# Side-chain recognition between a minibinder and a DUF1878 protein

The target was a DUF1878 domain-containing protein from Halobacillus.

Target sequence: MKKENQCEQYSFQLKLLMNVEEMKKYPFTKMVIEKGMTEQEYNETLGLLELLDDTYKEELEYGLIDHSSLLLHYAGMLCSKLPVEGSLQALEGEGLYPELAKKLLQLKDI

Starting minibinder sequence: SPFSPEQRAERRRLAEEGTREARAFAKDVRARLRGKRERARRAGDPDFALFSALLRLLDRFLPARQRSLEAYGNA

However plausible they seem, the structures and binding effects described here were all computed, and none was measured.

## 1. L54→D

The mutation L54→D, in the binder's second helix, gave a far poorer predicted binder than the starting design. The leucine had rested against target residues L71 and L72, whereas the aspartate variant could not be placed on the target with confidence. A likely reason was the cost of stripping water from a carboxylate beside two leucines, which offer no polar partner in return. The starting design remained the current lead.

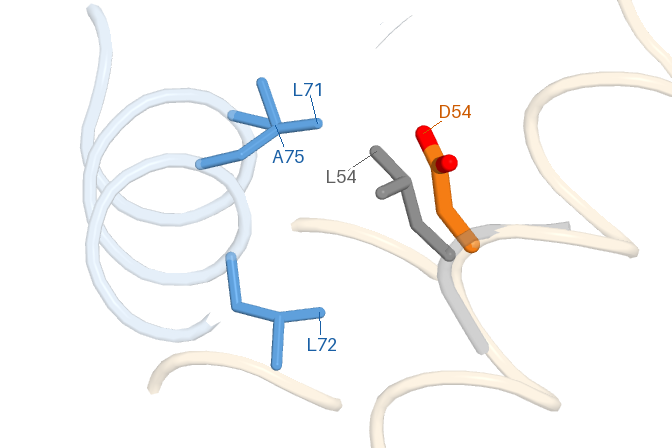
L54→D laid onto the earlier design's pose, with the old side chain in gray, the new one in orange and target residues L71, L72 and A75 in blue. Throughout, dashed lines are the polar contacts of just the one model drawn; the text follows the consensus of the predictions, so the two can differ.

## 2. K36→Y and D47→I

Together, K36→Y in the binder's first helix and D47→I in its second were predicted to impair binding severely. K36 had donated hydrogen bonds to the target backbone at A75 and L78, while D47 had only grazed target P83 and V84. No reliable binding mode emerged for the variant. Loss of the lysine's hydrogen bonds was a plausible cause, although the effects of the two mutations could not be separated. Neither was kept.

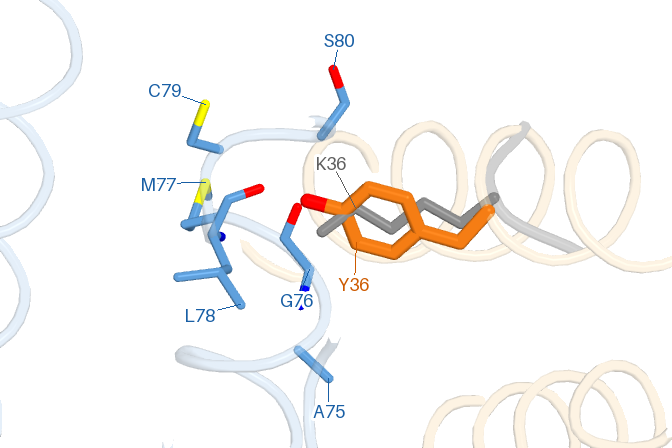
K36→Y superimposed on the earlier design's pose, beside target residues A75 to S80.

## 3. L50→T

With L50→T in the second helix, the design became a better predicted binder. The leucine had lain against target V84 and K108, and the smaller threonine merely brushed K108. Elsewhere, binder F25 gained a contact with target L72. A small, partly polar residue may have let the helices settle more favorably, but the reduced contact at position 50 did not itself explain the gain. This variant became the current lead.

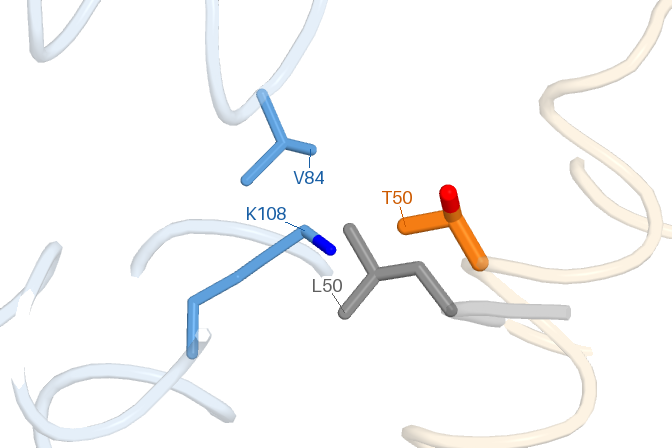
L50→T with target residues V84 and K108.

## 4. F61→W

Enlarging an aromatic residue of the second helix, F61→W, was predicted to improve binding greatly. Tryptophan met the same target residues as phenylalanine had, S69 and L72. Since the partners were unchanged, the advantage probably lay in the quality of the fit, with the broad indole ring covering the patch more fully. The mutation was carried forward alongside T50.

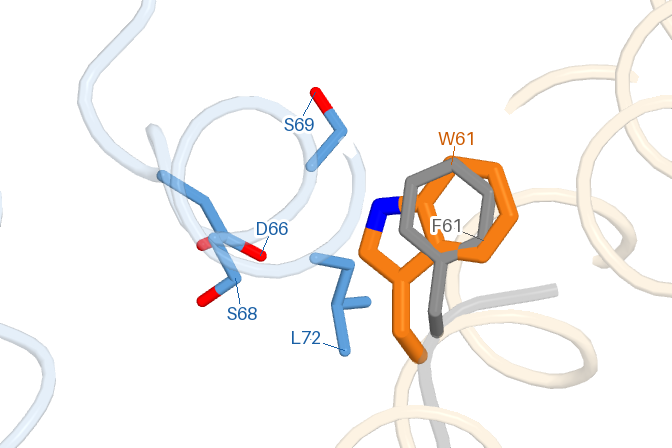
F61→W among target residues D66, S68, S69 and L72.

## 5. L58→V

The L58→V variant was neither a better nor a poorer predicted binder to any clear degree. Valine preserved the leucine's contact from the second helix to target L72, although binder L33 lost its contact with target G76. A shorter hydrocarbon side chain thus seemed adequate at position 58 without offering any advantage, and the current lead kept its leucine.

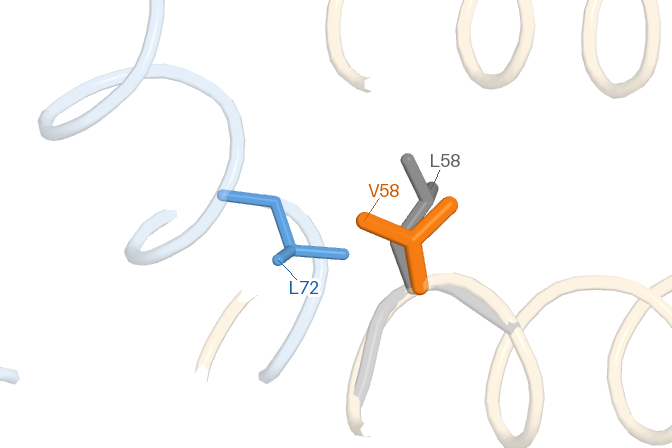
L58→V next to target residue L72.

## 6. F25→Q

In the first helix, F25→Q produced a much poorer predicted binder. The phenyl ring of the current lead lay across target S69, L72 and H73, but glutamine made only glancing contact with S69 and H73 and none with L72. A flexible polar amide was apparently no substitute for a flat nonpolar face that could cover both a leucine and a histidine. F25 was retained.

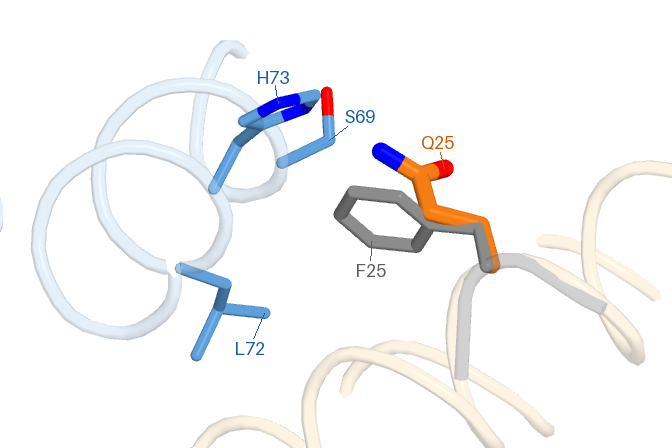
F25→Q facing target residues S69, L72 and H73.

## 7. L58→E

Introducing a charge through L58→E was predicted to impair binding strongly. The leucine had been in contact with target L72, and with glutamate in its place the complex had no dependable predicted arrangement. Set beside the tolerated valine, this result suggested that position 58 could accept some change of size so long as it stayed nonpolar. The variant was set aside.

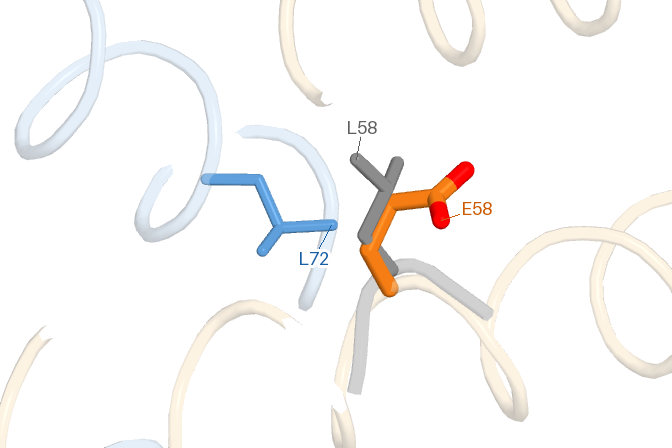
L58→E beside target residue L72.

## 8. R32→E

The charge reversal R32→E, in the first helix, left predicted binding essentially unchanged. Glutamate lay against target G76 and M77 just as arginine had, and binder K36 gained a hydrogen bond to the backbone of target G76. The tolerance of opposite charges suggested that the contact relied on the methylene stem common to both side chains more than on their tips. Arginine stayed in the current lead.

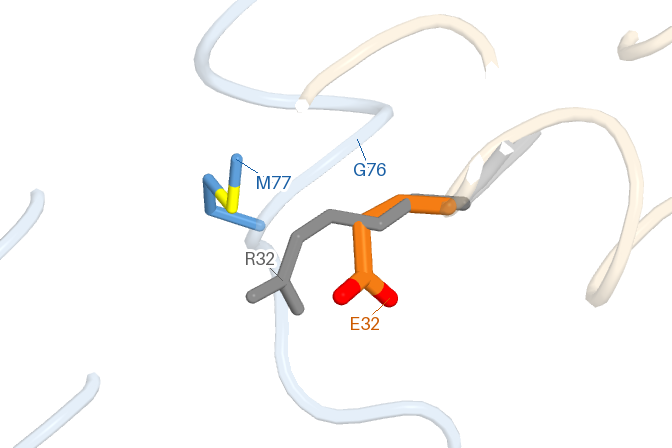
R32→E with target residues G76 and M77.

## 9. L54→E

A far poorer predicted binder resulted from L54→E. Where leucine had fitted against target L71 and L72, glutamate left the placement of the binder uncertain. Its additional methylene group did not avert the outcome seen with aspartate, which pointed to charge on a nonpolar surface, more than reach, as the difficulty. The mutation was not adopted.

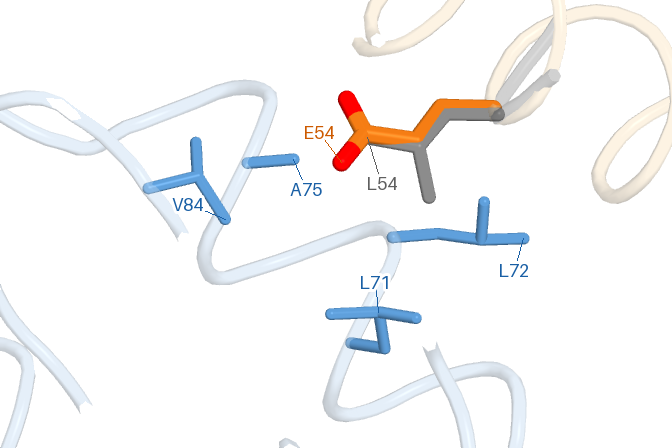
L54→E near target residues L71, L72, A75 and V84.

## 10. K36→W and L54→Y

The paired aromatic mutations K36→W and L54→Y were predicted to impair binding greatly. They replaced both the lysine that bonded to the target backbone at A75 and L78 and the leucine that met target L71 and L72, and no trustworthy model of the complex resulted. Lost hydrogen bonds, crowding by the larger rings or both could have been responsible, so the variant gave no separate verdict on tyrosine at position 54. The current lead was unchanged.

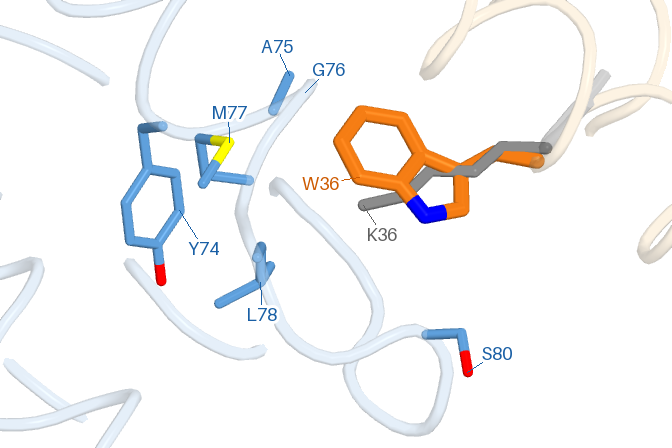
K36→W laid onto the earlier design's pose, with target residues Y74 to L78 and S80.

## 11. K36→M and R39→L

Exchanging two basic residues of the first helix for nonpolar ones, K36→M and R39→L, made a much poorer predicted binder. R39 had only skimmed target S80, whereas K36 had supplied the hydrogen bonds to target A75 and L78. The variant's position on the target could not be assigned reliably. Methionine resembles lysine in shape but lacks its ammonium group, making position 36 the likelier source of the loss, though a contribution from R39→L was not excluded. Both mutations were dropped.

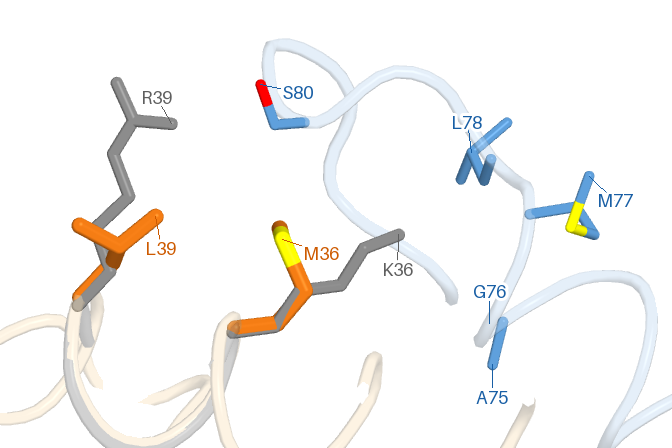
K36→M and R39→L superimposed on the earlier design's pose, with target residues A75 to L78 and S80.

## 12. K36→I

On its own, K36→I was predicted to impair binding severely. The branched hydrocarbon of isoleucine could not reproduce the lysine's hydrogen bonds to the target backbone at A75 and L78, and the variant had no well-defined binding mode. Replacing this lysine was therefore sufficient for a large predicted loss. Backbone carbonyls where a target helix gives way to a loop often lack internal partners, which may explain the value of a donor here. K36 was kept.

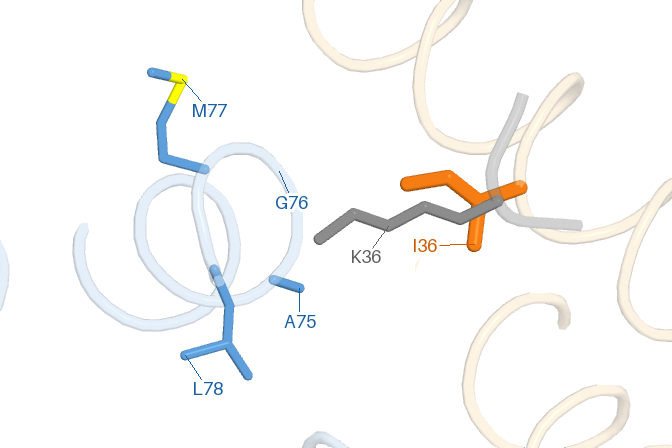
K36→I alongside target residues A75, G76, M77 and L78.

## 13. R39→I and L57→F

The variant carrying R39→I and L57→F was a far poorer predicted binder. Isoleucine at position 39 made no lasting contact in place of the arginine's light touch on target S80. In the second helix, phenylalanine kept the leucine's contacts with target S68 and L72 and also reached target I110. These contacts did not account for the size of the loss, and neither mutation was tested alone. Despite the additional partner, the variant did not displace the current lead.

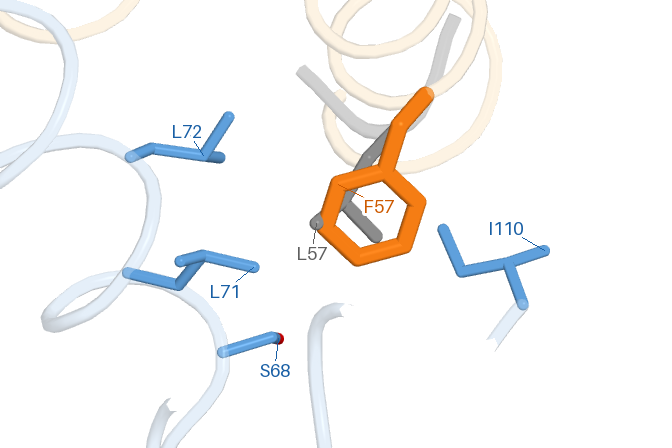
L57→F among target residues S68, L71, L72 and I110.

## 14. R32→V

Shortening a side chain of the first helix by R32→V was predicted to impair binding sharply. Valine still met target G76 but no longer reached M77. Binder L33 also lost target G76, while binder T50 gained target V84. Because glutamate had been tolerated, the missing positive charge was an unlikely cause. More probably, position 32 needed enough length to reach M77, and valine's weaker preference for helices may have added to the cost. The mutation was not carried forward.

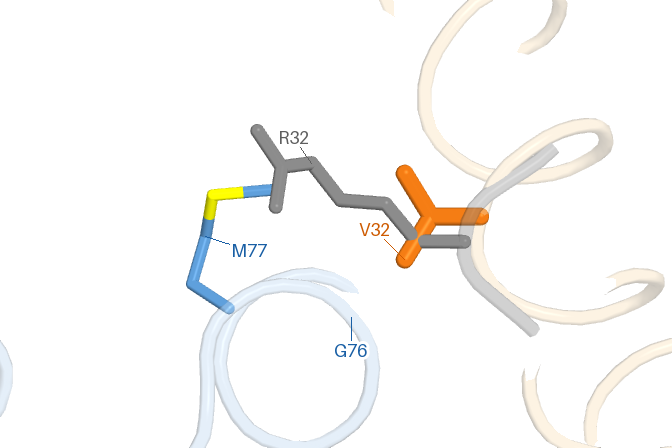
R32→V opposite target residues G76 and M77.

## 15. F25→N

F25→N yielded a much poorer predicted binder than the current lead. Of the phenylalanine's target partners, S69, L72 and H73, asparagine retained only H73. Both amide replacements had thus given up L72 and fared badly, supporting the inference that this site called for a large nonpolar surface. Phenylalanine again stayed in place.

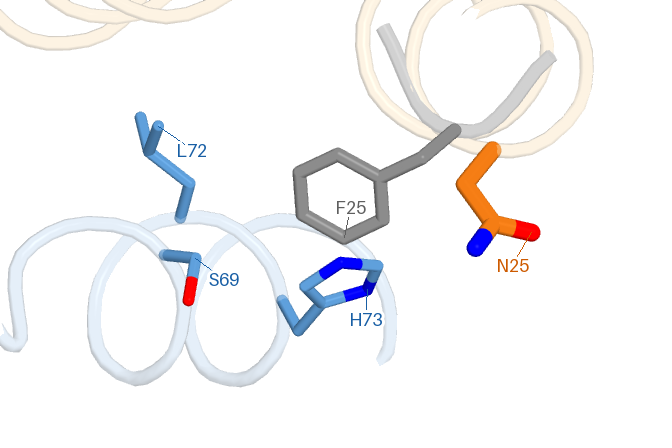
F25→N with target residues S69, L72 and H73.

## 16. K36→S

The small polar substitution K36→S was predicted to impair binding heavily. Serine made no persistent contact with the target, so the hydrogen bonds to the backbone of A75 and L78 were gone, and binder L33 also lost touch with target G76. A hydroxyl can donate a hydrogen bond, but this one presumably sat too close to its own helix to bridge the gap. Polarity alone seemed insufficient, and the current lead kept its lysine.

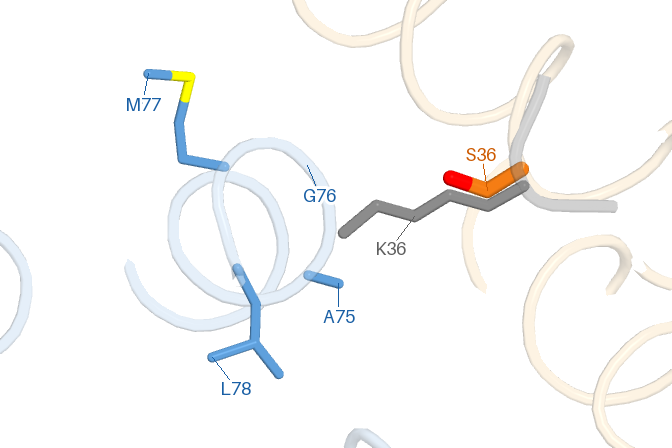
K36→S with target residues A75, G76, M77 and L78.

## 17. V29→M and D47→E

Lengthening one side chain on each helix, through V29→M and D47→E, gave a better predicted binder. Valine had contacted only target L72, while methionine extended across L72, H73 and M77. Aspartate had scarcely reached target P83 and V84, while glutamate rested on P83 and formed a hydrogen bond to the backbone of V84. Greater reach offered a reasonable explanation at either site, but the gain could be credited only to the pair. Both mutations entered the current lead.

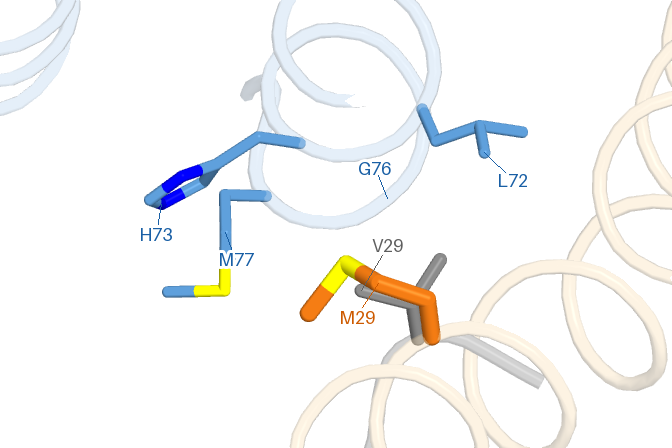
V29→M amid target residues L72, H73, G76 and M77.

## 18. W61→T

The mutation W61→T was predicted to impair binding. Tryptophan had covered target S69 and L72, whereas threonine made only marginal contact with S68, S69 and L72. Binder R65 gained a hydrogen bond to target S69, which evidently did not compensate. As in the comparison with phenylalanine, the larger side chain was favored, probably because it buried more surface. W61 was retained.

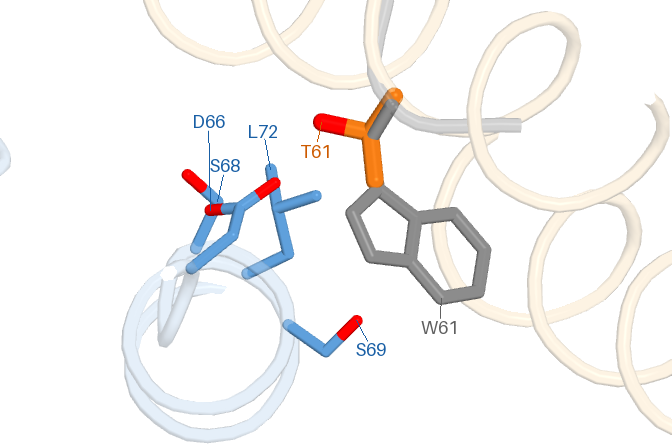
W61→T near target residues D66, S68, S69 and L72.

## The final design and the target's preferences

The best design of the series was variant 17, which carried V29→M, D47→E, L50→T and F61→W. It was a far better predicted binder than the starting design, and its interface was modelled with confidence.

Final minibinder sequence: SPFSPEQRAERRRLAEEGTREARAFAKDMRARLRGKRERARRAGDPEFATFSALLRLLDRWLPARQRSLEAYGNA

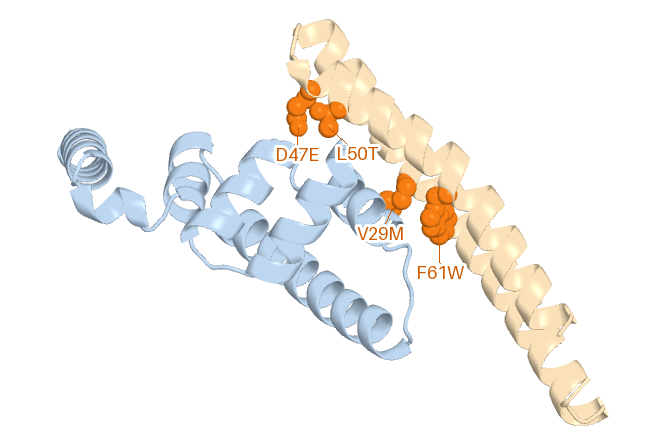
The whole final complex, with the target in pale blue, the binder in pale orange and the side chains that differ from the start as orange spheres.

The predictions favored a nonpolar enclosure around target L72, formed by binder F25 and M29 on one helix and L54, L57, L58 and W61 on the other. Aromatic side chains did best at binder positions 25 and 61, with tryptophan well ahead of phenylalanine at the latter. Leucine suited position 54, and either leucine or valine served at 58. Binder L33 and F51 added contacts with target A75 and G76 and with target V84, respectively, but were never varied.

Beside this cluster, the predictions favored side chains of suitable reach. Lysine at binder position 36 bonded to the target backbone at A75 and L78, and every variant lacking it was a far poorer predicted binder. Position 32 accepted either arginine or glutamate, both long enough to meet target M77. Threonine was preferred to leucine at 50, and glutamate at 47, bonded to the backbone of target V84, was favored in combination with methionine at 29.

The changes to avoid, according to the predictions, were acidic residues at binder positions 54 and 58, polar amides at 25, short branched side chains at 32 and 61, and replacement of the lysine at 36. The pairing of isoleucine at 39 with phenylalanine at 57 was also disfavored. Overall, the modelled target favored close hydrophobic cover around L72, flanked by polar groups able to reach its exposed backbone.